Designing a minibinder for a DUF4286 family protein

The target is a DUF4286 family protein from Chitinophagaceae.

Target sequence: MILYNVTIKPDWDIHEAWVEWMKGEHFNDMQSTGLIKRCQLLRLLDMDESDGPTYACQYFLDGLADYQEYLDKFADDMRQRGDRLWAGKYVAFRSLMEIVN

Starting binder sequence: GKVRVEVDFDENSDPFKVLELLLEHAKSIFKKYEDDDDDDVKKLRSAIEYIEPNKKKLKNDEEAKKFLQDIFDEAASLIYNIISQ

All structures and binding changes here are predictions from a computational model, not measurements.

Round 1. Problem: The starting design is the first reference. Its strand residue Asp8 forms a backbone-to-backbone hydrogen bond with target Arg94. Would the binder be predicted to bind better or worse after D8S? Solution: Neither, it should be similar. The variant cannot be placed confidently, but serine has the same backbone groups and could keep such a bond. Asp8 stays.

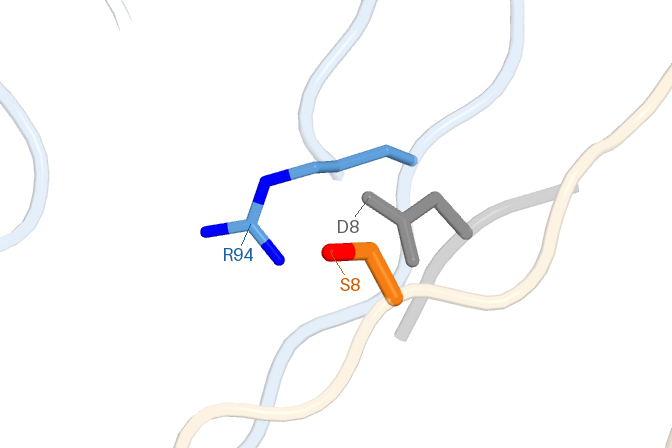
D8S near target Arg94, with the variant laid onto the earlier pose; the old side chain is gray, the new one orange and target residues blue. Dashes in these pictures mark polar contacts in a single prediction; the text counts only contacts that most of the models share.

Round 2. Problem: Gly1, at the binder's tip, only grazes target Val100. Does G1K weaken or strengthen the modelled grip? Solution: Neither, the predicted grip is essentially unchanged. Lys1 also just brushes Val100, while binder Tyr80 gains contact with target Phe93. The tip probably contributes little, and Gly1 is kept.

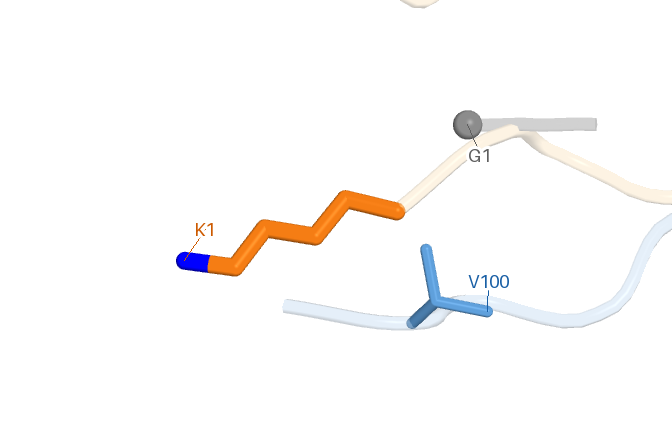
G1K near target Val100, with the old binder laid onto the new pose.

Round 3. Problem: Lys17, in the binder's first helix, rests against target Val91. Judge the K17L variant: does predicted binding drop? Solution: No, it holds steady. Leucine's contacts are uncertain, though it might replace the nonpolar part of lysine's side chain against the valine. The reference keeps Lys17.

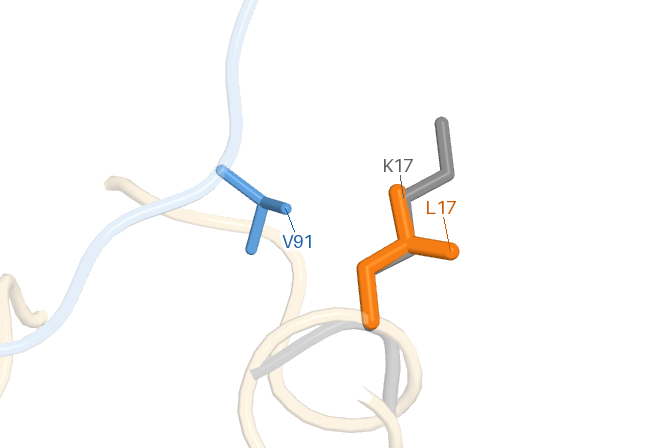
K17L beside target Val91.

Round 4. Problem: Binder loop residue Lys2 lightly touches target Glu98 and Val100. Estimate whether K2E improves, impairs or maintains binding. Solution: It likely impairs binding, according to the model. No reliable pose emerges, but reversing the charge near Glu98 could introduce repulsion. The substitution is dropped.

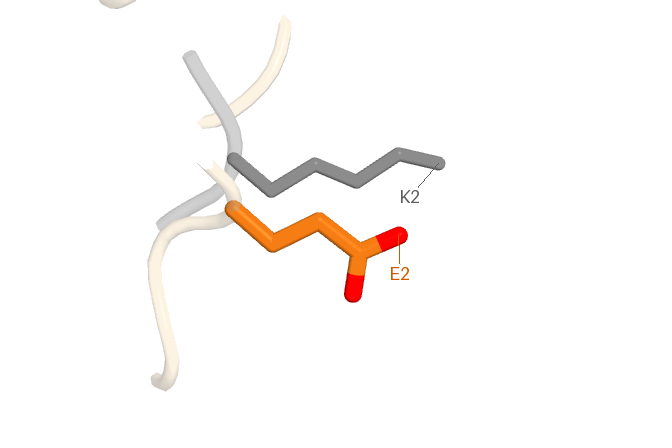
K2E, with no target residue close enough to be drawn.

Round 5. Problem: If the same Lys2, at the fringe of target Glu98 and Val100, underwent K2L, would the modelled binder lose grip? Solution: No, its predicted grip stays about the same. Leu2 settles against target Met97 without a clear benefit. Together with round 4, this suggests that avoiding a negative charge matters more here than having a positive one. Lys2 remains.

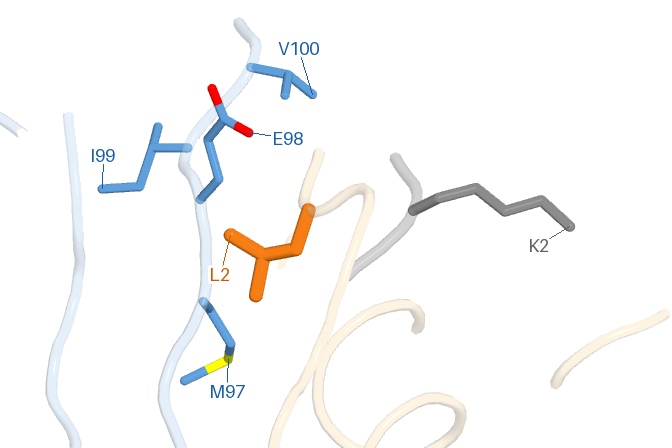
K2L with target Met97, Glu98, Ile99 and Val100.

Round 6. Problem: Val3, in the binder's opening loop, lies against target Met97. Is binding expected to be better or worse after V3A? Solution: Neither, it should be similar. The variant's pose is uncertain, but tolerance of a smaller side chain suggests that this contact bears little load. Val3 is retained.

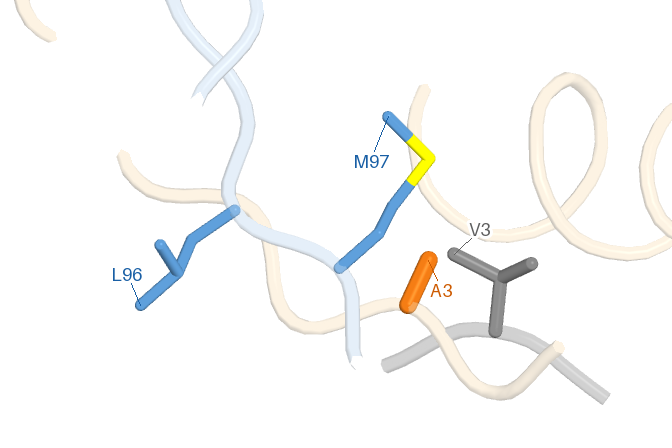
V3A near target Leu96 and Met97.

Round 7. Problem: Ser13, in the loop before the binder's first helix, makes only glancing contact with target Ala92. Does S13Q weaken or strengthen the predicted grip? Solution: It strengthens it in the model. Gln13 packs against target Val91 and hydrogen-bonds to the backbone of Ala92, while binder Asp8 gains a salt bridge with target Arg94. Glutamine's longer side chain probably brings a polar group within reach of the target strand. This variant becomes the reference.

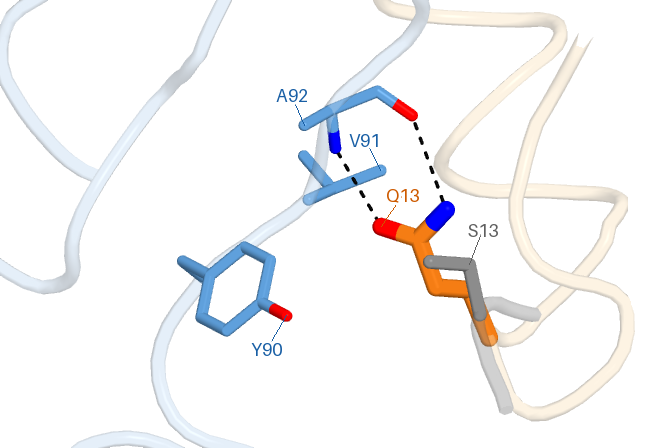
S13Q with target Tyr90, Val91 and Ala92.

Round 8. Problem: Val18, in the binder's first helix, sits against target Val91. Judge V18I: does computed binding drop? Solution: No, it holds steady. Ile18 meets the same valine, while binder Val5 loses contact with target Ser95. Either branched nonpolar side chain seems to suit the spot, and Val18 stays.

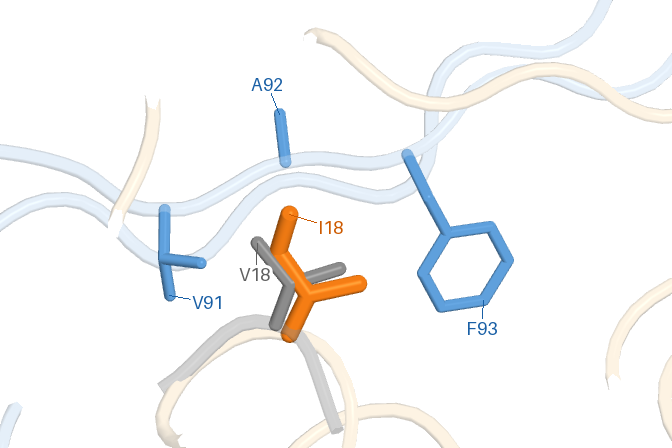
V18I with target Val91, Ala92 and Phe93.

Round 9. Problem: Binder strand residue Val7 packs against target Ser95. Estimate whether V7E improves, impairs or maintains binding. Solution: The prediction is that it likely maintains binding. Glu7 finds no consistent target partner, which suggests that valine's contact is dispensable. The reference is unchanged.

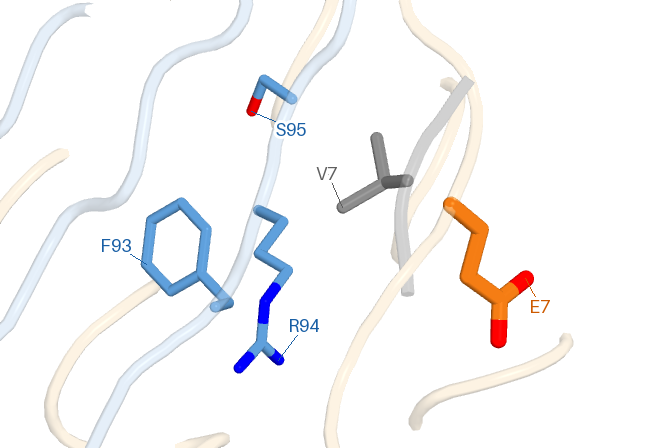
V7E with target Phe93, Arg94 and Ser95.

Round 10. Problem: Glu6, in the binder's strand, shares a backbone hydrogen bond with target Leu96. If the E6R variant were made, would it be expected to lose grip? Solution: No, its predicted grip would tighten. Arg6 keeps that bond, and binder Val5 gains contact with target Met97. A positive charge may suit this acid-rich target, but no new salt bridge appears to confirm that. E6R joins S13Q in the reference.

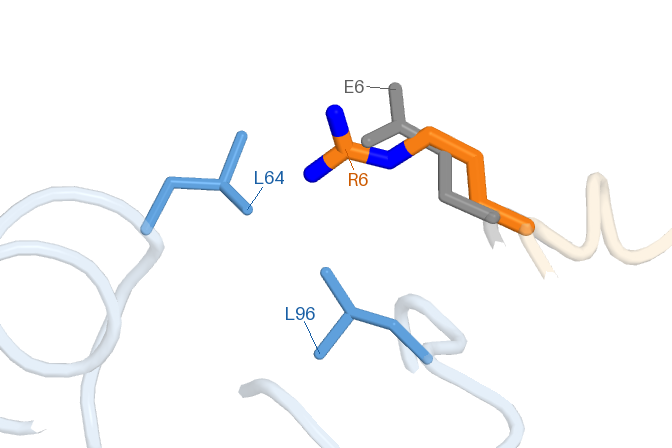
E6R with target Leu64 and Leu96.

Round 11. Problem: Glu24, in the binder's first helix, forms a salt bridge with target Lys9 and lies against the like-charged target Asp48. Would predicted binding be better or worse after E24D? Solution: Better, the model says. The shorter Asp24 loses both the salt bridge and the packing against Asp48, though its charge remains near that residue. Less crowding between two acids might help, but the contacts do not clearly explain the gain. E24D is carried forward.

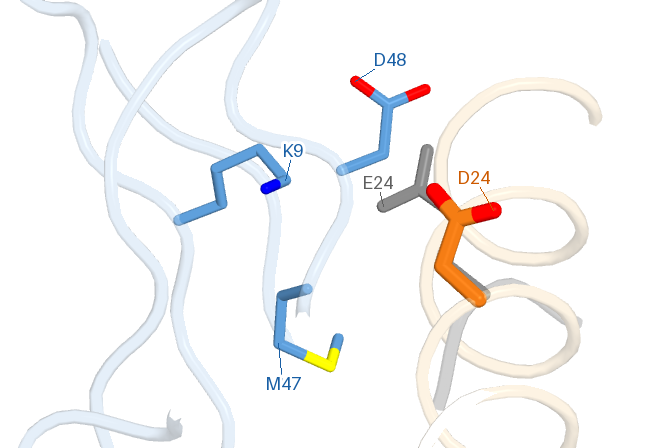
E24D with target Lys9, Met47 and Asp48.

Round 12. Problem: Arg4, in the loop leading into the binder's strand, skims target Leu96, Met97 and Glu98. Does R4P weaken or strengthen the modelled grip? Solution: It is predicted to weaken it. Pro4 only brushes Leu96, and binder Val5 loses target Met97. Binder Asp24 gains contacts with target Met47 and Asp48, including a hydrogen bond to the latter's backbone, apparently without compensating. Proline is rigid and lacks a backbone NH, so it may distort the approach to the strand. Arg4 stays.

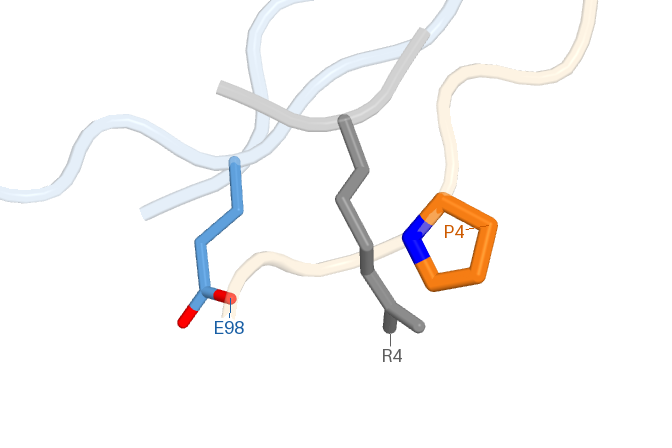
R4P near target Glu98.

Round 13. Problem: Leu21, in the binder's first helix, nestles among target Thr7, Lys9, Val91 and Phe93. Judge L21E: does predicted binding drop? Solution: Yes, it drops sharply in the model. The variant cannot be positioned with confidence. Burying a carboxylate against this largely nonpolar patch is probably costly, even with Lys9 nearby. Leu21 is kept.

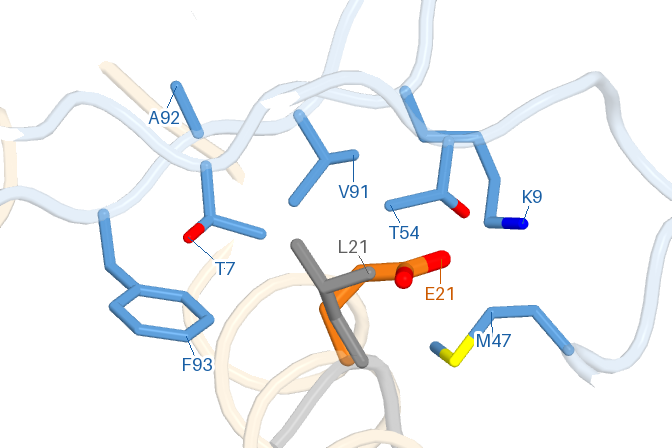
L21E with target Thr7, Lys9, Met47, Thr54, Val91, Ala92 and Phe93.

Round 14. Problem: Phe9, in the loop just after the binder's strand, leans on target Phe93. Estimate whether F9E improves, impairs or maintains binding. Solution: It likely impairs binding, and by a large predicted margin. There is no trustworthy pose to inspect, but replacing an aromatic ring with a charge presumably disrupts the hydrophobic cluster around Phe93. The reference keeps Phe9.

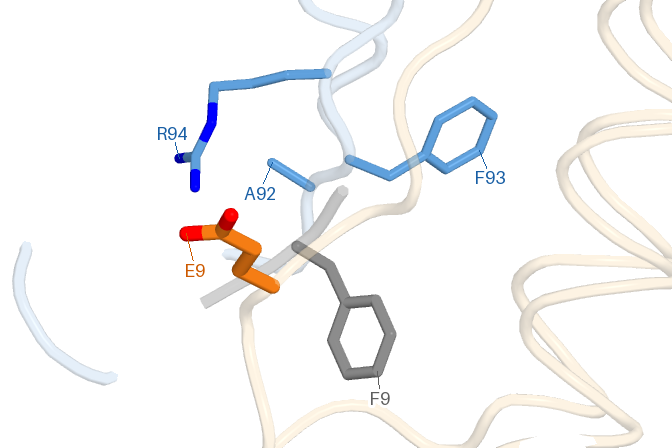
F9E with target Ala92, Phe93 and Arg94, the variant laid onto the earlier pose.

Round 15. Problem: Binder Leu21 contacts target Thr7, Lys9, Val91 and Phe93. If the L21Y variant were made, would it lose grip in the model? Solution: Yes, its predicted grip would loosen greatly. Its placement is uncertain, but tyrosine's ring and hydroxyl may be too bulky or too polar for the site. With round 13, this points to a need for a moderately sized nonpolar residue. Leu21 remains.

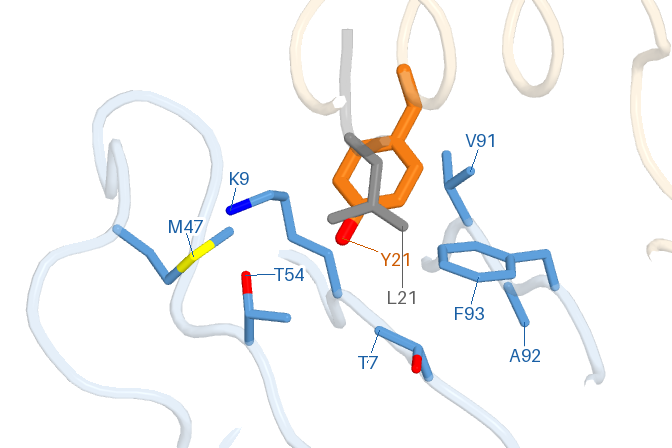
L21Y with target Thr7, Lys9, Met47, Thr54, Val91, Ala92 and Phe93.

Round 16. Problem: In the current reference, binder strand residue Val7 only grazes target Phe93, Arg94 and Ser95. Is binding expected to be better or worse after V7A? Solution: Better, by the prediction. Ala7 still brushes Arg94 and Ser95. Binder Val3 gains contact with target Val100, while binder Gln13 loses its packing on target Val91. Glutamate's neutral result on an earlier reference also suggests that valine is not needed here. A small side chain may let the strand settle more comfortably, though the contacts leave this open. V7A enters the reference.

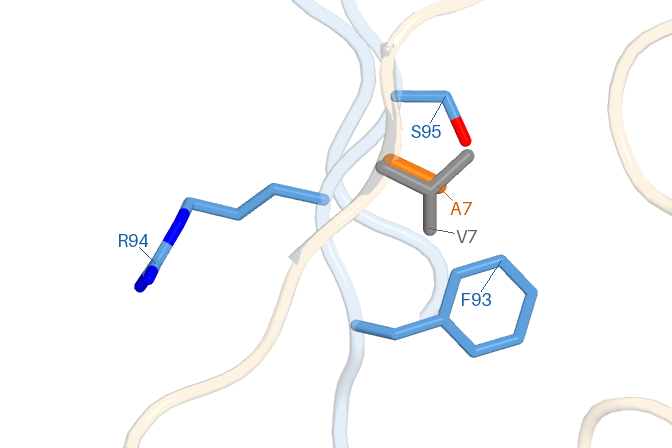
V7A with target Phe93, Arg94 and Ser95.

Round 17. Problem: Binder strand residue Arg6 now packs against target Leu96 as well as sharing a backbone hydrogen bond with it. Does R6I weaken or strengthen the predicted grip? Solution: It weakens it greatly in the model. Ile6 keeps the bond but loses the packing. Binder Val3 and Val5 lose target Val100 and Ser95, respectively, while binder Gln13 regains target Val91 and binder Tyr80 gains a hydrogen bond to target Thr7. Glutamate, arginine and isoleucine all allow the backbone bond, so the side chain seems to decide, perhaps through arginine's combination of reach and positive charge. Arg6 stays.

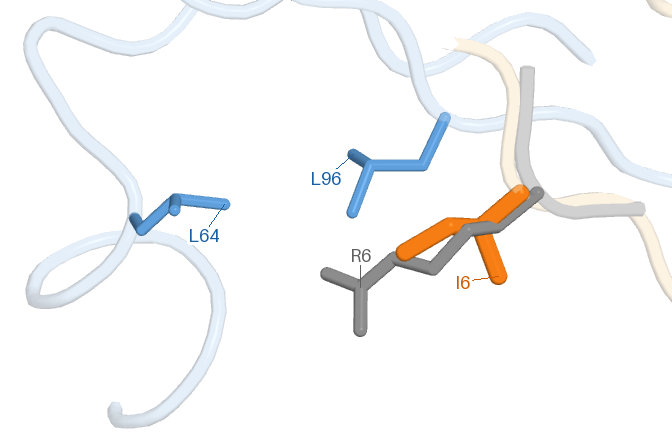
R6I with target Leu64 and Leu96.

The best design overall is the reference from round 16, carrying E6R, V7A, S13Q and E24D. It is predicted to bind far better than the starting design, with a confidently modelled interface.

Final binder sequence: GKVRVRADFDENQDPFKVLELLLDHAKSIFKKYEDDDDDDVKKLRSAIEYIEPNKKKLKNDEEAKKFLQDIFDEAASLIYNIISQ

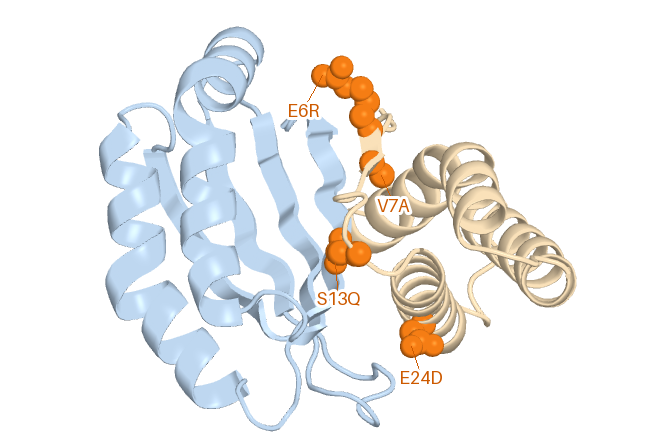
The whole final complex, with the target pale blue, the binder pale orange and the side chains that differ from the start as orange spheres.

The predictions favor a binder that covers the patch around target Val91 and Phe93 with nonpolar side chains. Binder Phe9 and Leu21 appear central, supported by Val18, Leu22 and Phe72. They also favor a binder strand paired with the target's, through backbone bonds from positions 6 and 8 to target Leu96 and Arg94. Of the residues tried, arginine does best at position 6 and the small alanine at 7.

Around this core, the model prefers glutamine at binder position 13, long enough to reach the backbone of target Ala92, and aspartate over glutamate at 24. Binder Asp8 and Asp10 form salt bridges with target Arg94, while binder His25, Ser28 and Tyr80 add contacts whose importance is untested. Positions 1, 3, 17 and 18 tolerate the substitutions tried. The predictions argue most strongly against glutamate at binder positions 9 and 21, tyrosine at 21 and isoleucine at 6, and also against glutamate at 2 and proline at 4.